Editing a nanobody against a DUF1905 domain protein

The target was a DUF1905 domain-containing protein from Actinomycetes, possibly just one domain of it. Its site spanned several strands and neighbouring loops, with a mixture of aromatic, small and charged residues.

Target sequence: MDVDFEARLRLWDARKHDSWTFVDLPTDLADEIADAAEGVSRGFGSVRVEATIGTTTWRTSIFPGAETYVLPIKAAVRRRESVEAGDVARVRLRLVDVDGPA

Starting binder, a nanobody of 118 residues: QVQLQESGGGLVQAGGSLRLSCAASGTTSSIIETGWYRQAPGKEREFVATIYLLGVTKYADSVKGRFTISRDNAKNTVYLQMNSLKPEDTAVYYCAVETYLDDVWEYWGQGTQVTVSS

The two are predicted to dock like this:
Amino acid sequence: MDVDFEARLRLWDARKHDSWTFVDLPTDLADEIADAAEGVSRGFGSVRVEATIGTTTWRTSIFPGAETYVLPIKAAVRRRESVEAGDVARVRLRLVDVDGPA
Amino acid sequence: QVQLQESGGGLVQAGGSLRLSCAASGTTSSIIETGWYRQAPGKEREFVATIYLLGVTKYADSVKGRFTISRDNAKNTVYLQMNSLKPEDTAVYYCAVETYLDDVWEYWGQGTQVTVSS
Repeated sequence: MDVDFEARLRLWDARKHDSWTFVDLPTDLADEIADAAEGVSRGFGSVRVEATIGTTTWRTSIFPGAETYVLPIKAAVRRRESVEAGDVARVRLRLVDVDGPA
Repeated sequence: QVQLQESGGGLVQAGGSLRLSCAASGTTSSIIETGWYRQAPGKEREFVATIYLLGVTKYADSVKGRFTISRDNAKNTVYLQMNSLKPEDTAVYYCAVETYLDDVWEYWGQGTQVTVSS
């Protein structure tokens, strides 16, 4: 399953020394992903993805936030693609465990 | 790398309480989900409770209202408060984390035994 969306990077800082940069998935895409992931659940609510911003692809997971899935954007990706909190990025996700024929 | 150590298991009479701890060490800043799972002899491991990085919690139906998951970020420790314990809660309890690093998706503790006598 592949999805493509635009989202604004946002900073979340609930830990004194740790900051996280995230994007929120559109809720309609999150609903589609939740439905697709139900059949392959490992007991974890996080969904394994291959994410792409610009020319950089990396493996990560999306997980439940307050209203929708959130995608963490690690520092190496942000540096390579010159994006930061406040910017809008185009994001492509491929669900790793949910795909049918590989 | 993440290492997990469970503690707080033991023998308790039905109706009693226990508090499990899952202490994380290593690259803990990569953790996006910490959960508790349990496995009774001869059964498959089952989900008990989880807490996500941003504070959302989920519970298995069988433990809702009796178990509470919580997190102390300063100690890198996740707790499972288990109240109103039943003999069917007897199992080895494991904590596990999901990380967002691209090399390893998940890490598991060695488990702690919880035995609930009638």

Every structure and outcome here was predicted by a computer model, and none was measured. Residues are numbered sequentially along each chain, without an antibody numbering scheme. Each round was built on the running best and compared with it.

Round 1 made Y52W in the binder's CDR2 loop, and the predicted effect was negative. The tyrosine had lain against target G45, F63 and P64 and hydrogen bonded to the G45 backbone. Tryptophan reached F44 but gave up G45, while binder E33 lost its bonds to the backbone of target G45 and S46. The larger ring may have disturbed this polar network.

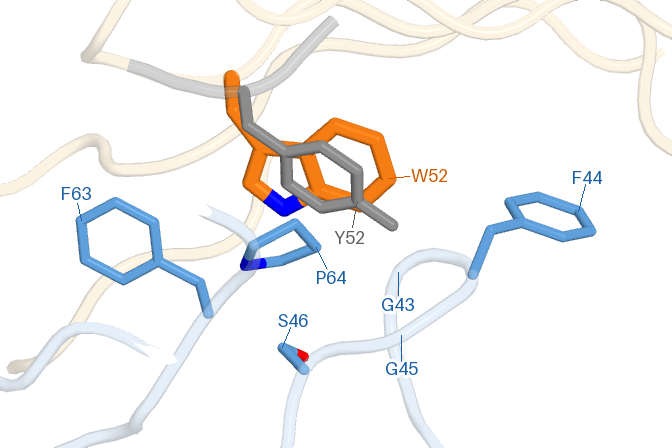
Y52W with target F44, G45, S46, F63 and P64, showing the old side chain in gray, the new in orange and target residues in blue. Here and below, any dashes link polar atoms that lie close in one sampled model; a bond that most other predictions lack is treated as absent in the text.

Round 2, Y100N in CDR3, brought a predicted gain. Asparagine stayed against target W20 but lacked the tyrosine's contact with P72 and the backbone hydrogen bond to T60. These lost contacts did not explain the improvement. Y100N was carried forward.

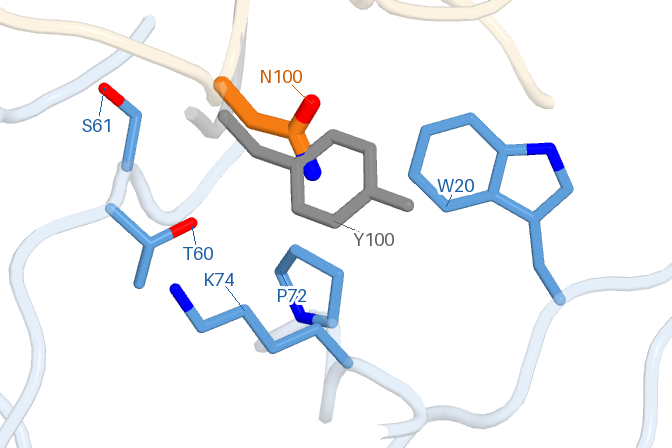
Y100N with target W20, T60 and P72.

Round 3 combined L53V/E98F/N100Q and scored below the running best. In CDR3, E98 had formed a salt bridge with target R42 and a hydrogen bond with S61, neither of which a phenyl ring can supply. The shorter valine in CDR2 lost target W12, while glutamine kept W20. Either loss could have mattered.

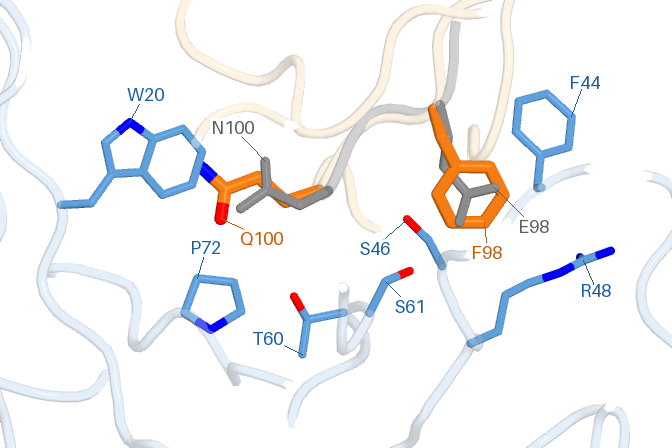
E98F/N100Q with target W20, F44, S46, R48 and S61.

Round 4, Y52M/E98L, was much less likely to bind, by the model. It removed both the ring lying on target G45, F63 and P64 and the charge paired with R42. The variant could not be placed reliably, so its contacts were unknown.

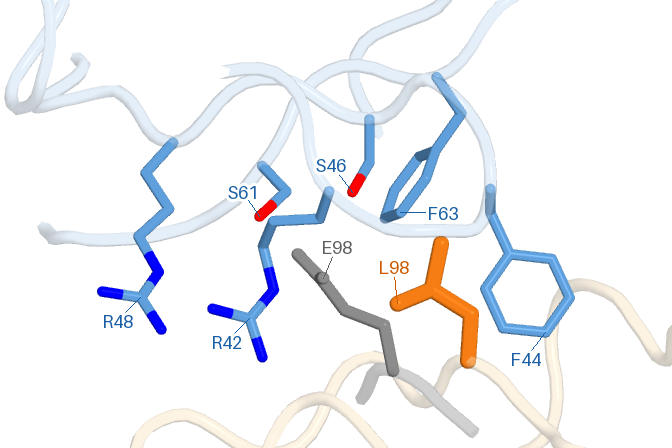
E98L with target R42, F44 and S61.

Round 5 introduced I31R/E33A/Y52W, with a positive predicted effect. In CDR1, R31 only grazed target W20, and A33 kept contact with F44 while giving up the glutamate's hydrogen bonds. W52 now spread across target F44, G45, S46, F63 and P64, and binder Y37, F47 and T50 closed around F44. Since Y52W had been unfavourable in round 1, its value seemed to depend on context. Perhaps the small alanine made room for it, though no variant isolated this. All three edits were kept.

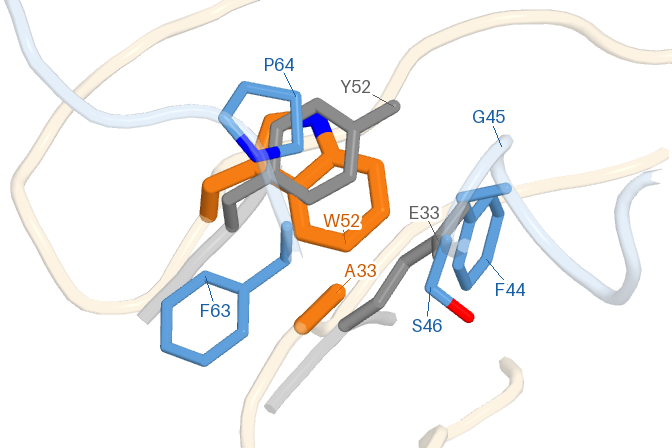
Y52W/E33A with target F44, G45, S46, F63 and P64.

Round 6 placed L54Y in CDR2 and gave a large predicted loss. Leucine had nestled among target W12, F22, G65 and V70. Tyrosine gained hydrogen bonds to the P64 and G65 backbone but left F22 and V70, and neighbouring CDR2 residues also lost contacts. This hydrophobic patch apparently suited a compact, branched side chain better than a long ring with a polar tip.

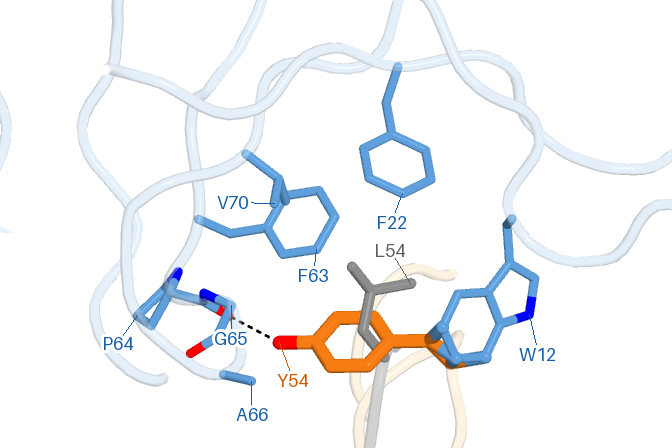
L54Y with target W12, F22, P64, G65 and V70.

Round 7, S29T/L53R/L54R, was predicted to be very harmful, and no dependable structure emerged. Binder S29 had only brushed target W20, whereas the leucines had covered W12, W20, F22, F63 and V70 between them. Putting two positive charges on that nonpolar surface was the likeliest cause.

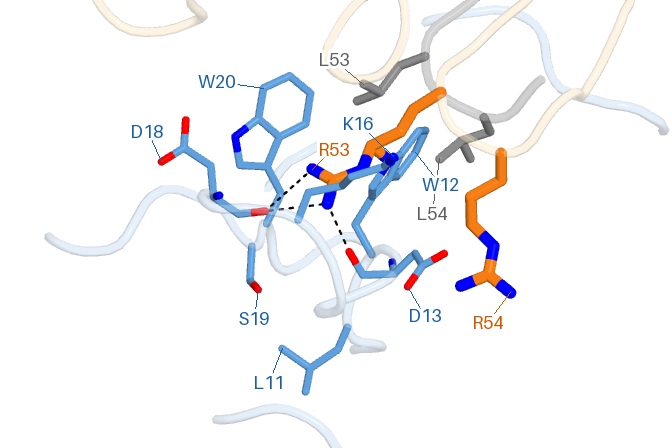
L54R/L53R with target W12, D13, K16, D18 and W20.

Round 8 paired G35R/T50G and scored far below the running best. Glycine at binder position 50 removed a contact with target F44, while the arginine at 35 only skimmed R42, F44 and S46. The binder shifted, and its A33 and Y37 also came away from F44. Adding bulk at one position and removing it at another probably deformed the pocket holding that ring.

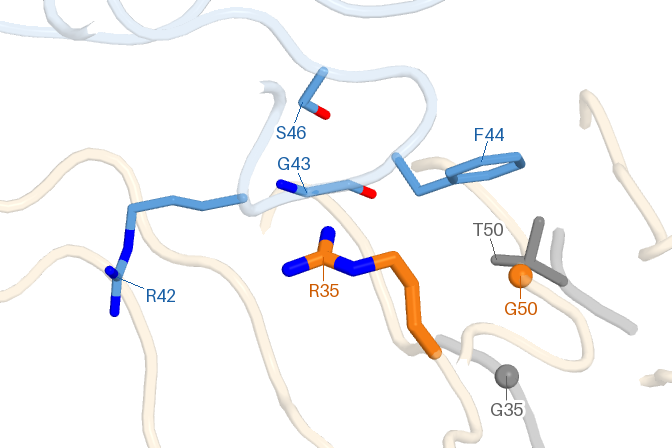
G35R/T50G with target R42, G43, F44 and S46.

Round 9 made the single edit E98D, and the predicted effect was strongly negative. In the running best, the glutamate hydrogen bonded to target S46 and the F44 backbone. With aspartate, the model found no convincing arrangement. The charge was unchanged and the side chain just one methylene shorter, which suggested that reach mattered here.

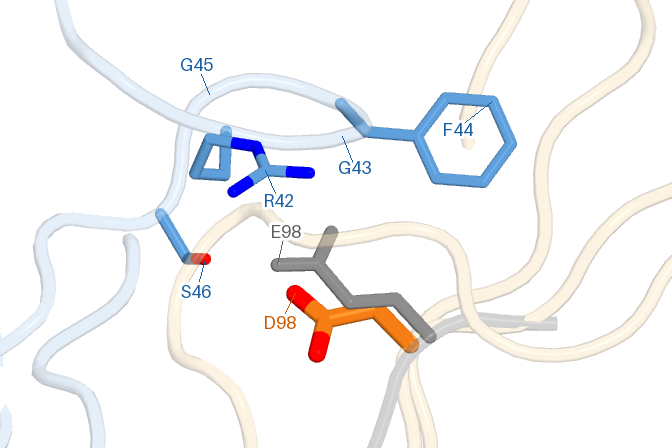
E98D, laid onto the earlier design's pose, with target R42, F44 and S46.

Round 10, I32L/W52R/L53F, produced a large predicted loss and left the binder's placement uncertain. All three original side chains had touched target F63, and I32 and L53 also met W20. Adding a charge and reshaping its neighbours may have broken up this hydrophobic cluster, but the effects could not be separated.

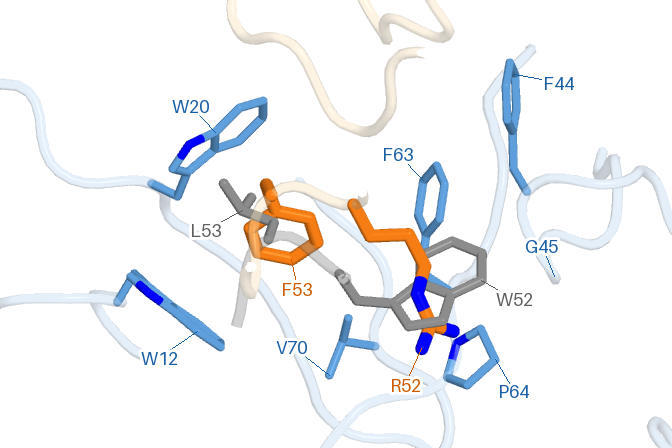
W52R/L53F with target W20, F44, F63 and P64.

Round 11 tested I32F in CDR1, which left the design much less likely to bind, by the model. Phenylalanine kept the isoleucine's contacts with target W20 and F63 and added P72, but binder D102 lost its salt bridge to target R48. The ring may have nudged CDR3 aside, although the contacts hardly accounted for so large a drop.

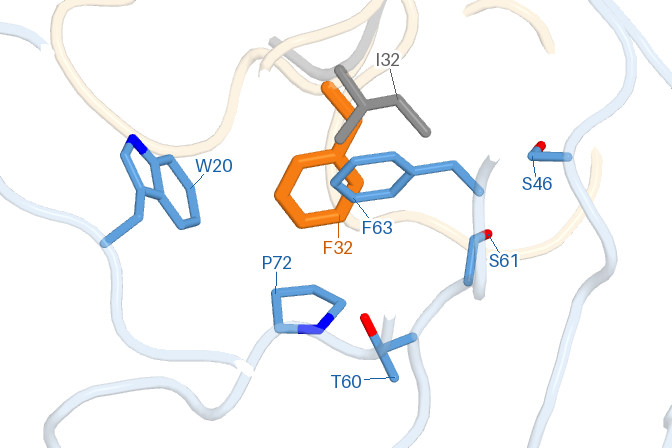
I32F with target W20, F63 and P72.

Round 12, W52H/L53I/E98L, scored far below the running best, with no trustworthy complex to inspect. The edits shrank the ring between target F44 and F63, changed the branching beside W20, and removed the carboxylate bonded to S46. As before, a design lacking E98 fared poorly, though the other edits may have contributed.

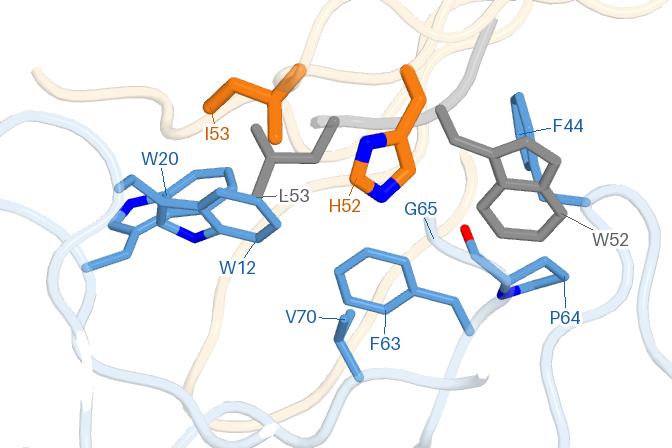
W52H/L53I with target W20, F44, F63 and P64.

Round 13 tried R31V/A33M/E106Y and was predicted to be harmful. Valine still only grazed target W20, and methionine stayed on F44. In CDR3, the tyrosine reached target F44, G100 and P101, where glutamate had had no lasting partner. However, binder Y37 and E98 lost their bonds to the backbone of target G43 and F44, and binder D102 lost a salt bridge to target R59. Crowding around F44 was a possible explanation.

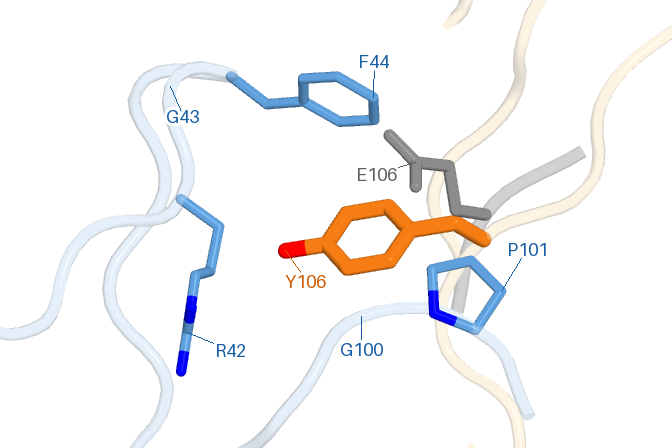
E106Y with target F44, G100 and P101.

Round 14, S29G/E106I, scored above the running best. Binder position 29 remained at the fringe of target W20, and 106 made no stable contact before or after. Elsewhere, the backbones of binder T99 and N100 gained hydrogen bonds to target R42 and R48 respectively, while D102 lost its salt bridge to target R59. The benefit was probably indirect, perhaps through the way CDR3 settled. Both edits were carried forward.

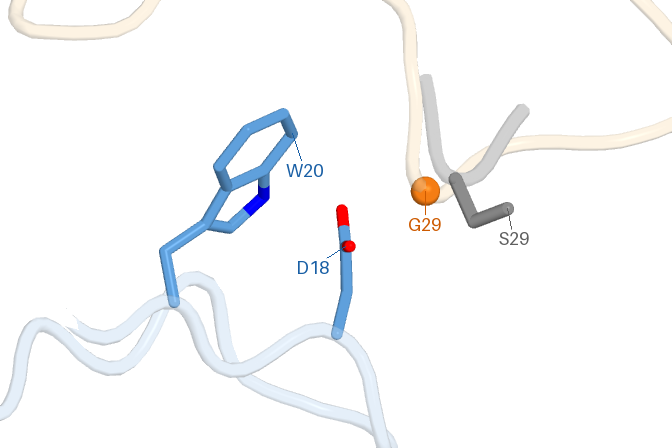
S29G with target D18 and W20.

Round 15 made V56S/L101E, for a predicted loss. In CDR2, serine exchanged the valine's nonpolar contact with target P64 and G65 for a hydrogen bond to the G65 backbone. Binder position 101 kept its backbone bond to target R42, but the two bonds gained in round 14 disappeared, as did the contact of binder I32 with target W20. New bonds from N100 to target S61 apparently did not compensate.

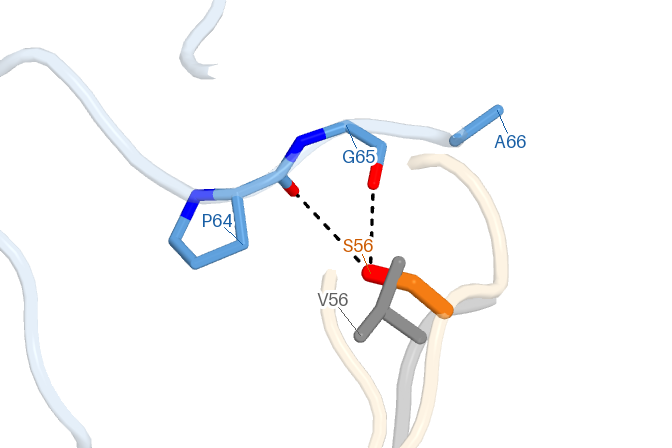
V56S with target P64, G65 and A66.

Round 16 brought in T50M/D102Q, and the predicted effect was negative. Methionine touched target F44 as threonine had. In CDR3, glutamine stayed against target R59 but could not keep the aspartate's salt bridge with R48, and the backbone bonds from binder T99 and L101 to target R42 were lost. Removing an acid beside these arginines was a plausible cost, as was extra bulk near F44.

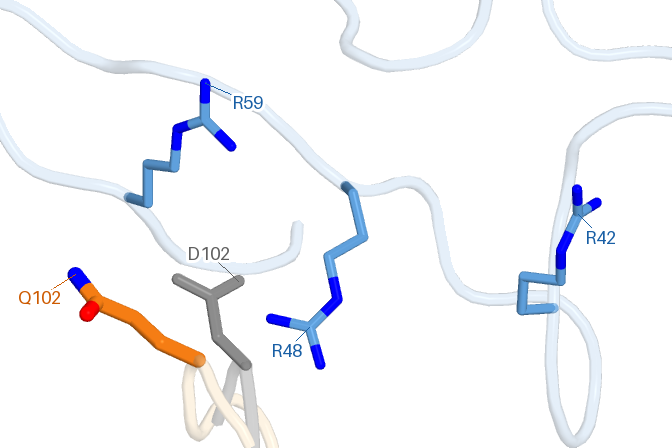
D102Q with target R42, R48 and R59.

Round 17, G29F/L53W/E98D, was predicted to be severely harmful and gave no reliable placement. L53 had fitted against target W12, W20 and F63, and E98 had engaged R42, G43, F44 and S46. E98D alone had caused a large loss in round 9, so this result said little about the two new aromatic residues.

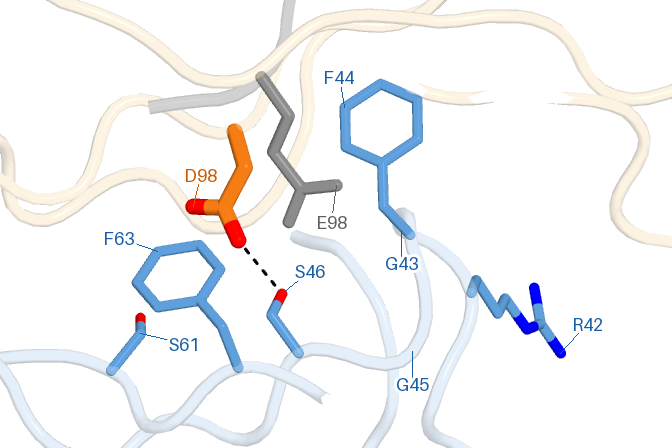
E98D with target R42, G43, F44 and S46.

Round 18 made D102W, which was predicted to be harmless, scoring about level with the running best. Tryptophan gave up the salt bridge but lay across target R48, V49, E50, R59, T60 and V96 and hydrogen bonded to the T60 backbone. The broader contact may have offset the lost charge pairing, so an acid did not appear essential here. The edit was not kept.

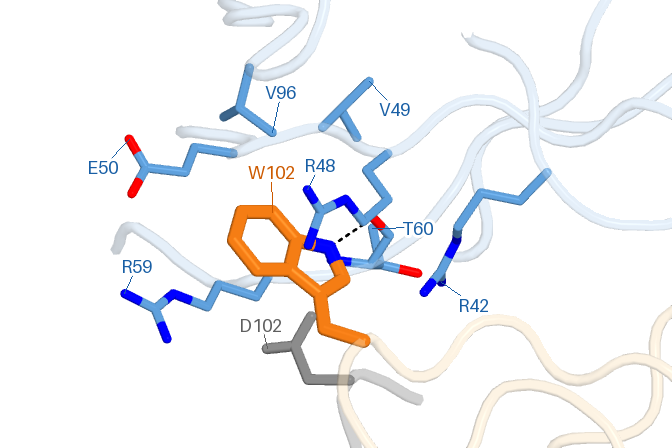
D102W with target R48, V49, E50, R59, T60 and V96.

The overall best was the design from round 14, carrying S29G/I31R/E33A/Y52W/Y100N/E106I. It scored far above the starting nanobody, and the model was confident in its interface.

Final sequence: QVQLQESGGGLVQAGGSLRLSCAASGTTGSRIATGWYRQAPGKEREFVATIWLLGVTKYADSVKGRFTISRDNAKNTVYLQMNSLKPEDTAVYYCAVETNLDDVWIYWGQGTQVTVSS

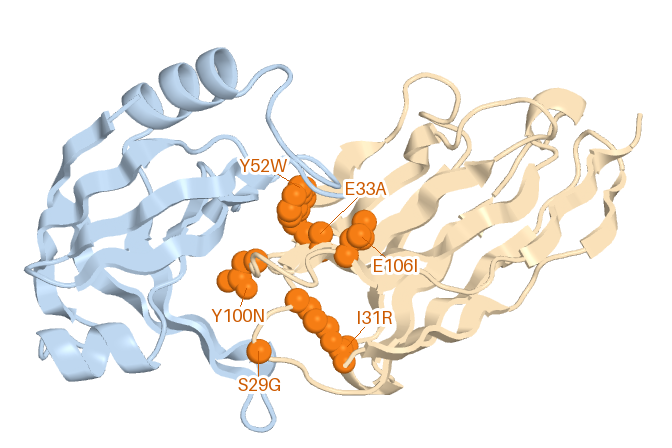
The final complex, with the target in pale blue, the binder in pale orange and the side chains that differ from the start as orange spheres.

Taken together, the predictions favoured a binder that enclosed target F44 in a snug pocket, here formed by A33, T50, W52 and A96 with framework residues Y37 and F47. Tryptophan at binder position 52 did well in a design with alanine at 33, but not in the starting one with glutamate there. Designs that added bulk at 33, 35 or 50, or put methionine, arginine or histidine at 52, all scored lower, although each carried other edits too.

On the hydrophobic face made by target W12, W20, F22, F63, P64 and V70, the model favoured the binder's branched aliphatic I32, L53, L54 and V56. The clearest things to avoid were phenylalanine at 32 and tyrosine at 54, each a large predicted loss alone. Arginines at 53 and 54 also fared poorly in combination.

On the polar side, the predictions favoured a full-length glutamate at binder position 98, reaching target R42, S46 and the F44 backbone. Even aspartate could not stand in for it. They also favoured asparagine over tyrosine at binder position 100, and a CDR3 backbone placed to hydrogen bond with target R42 and R48. Binder position 102 was more permissive, accepting either an aspartate that paired with target R48 or a tryptophan that covered the surface around it.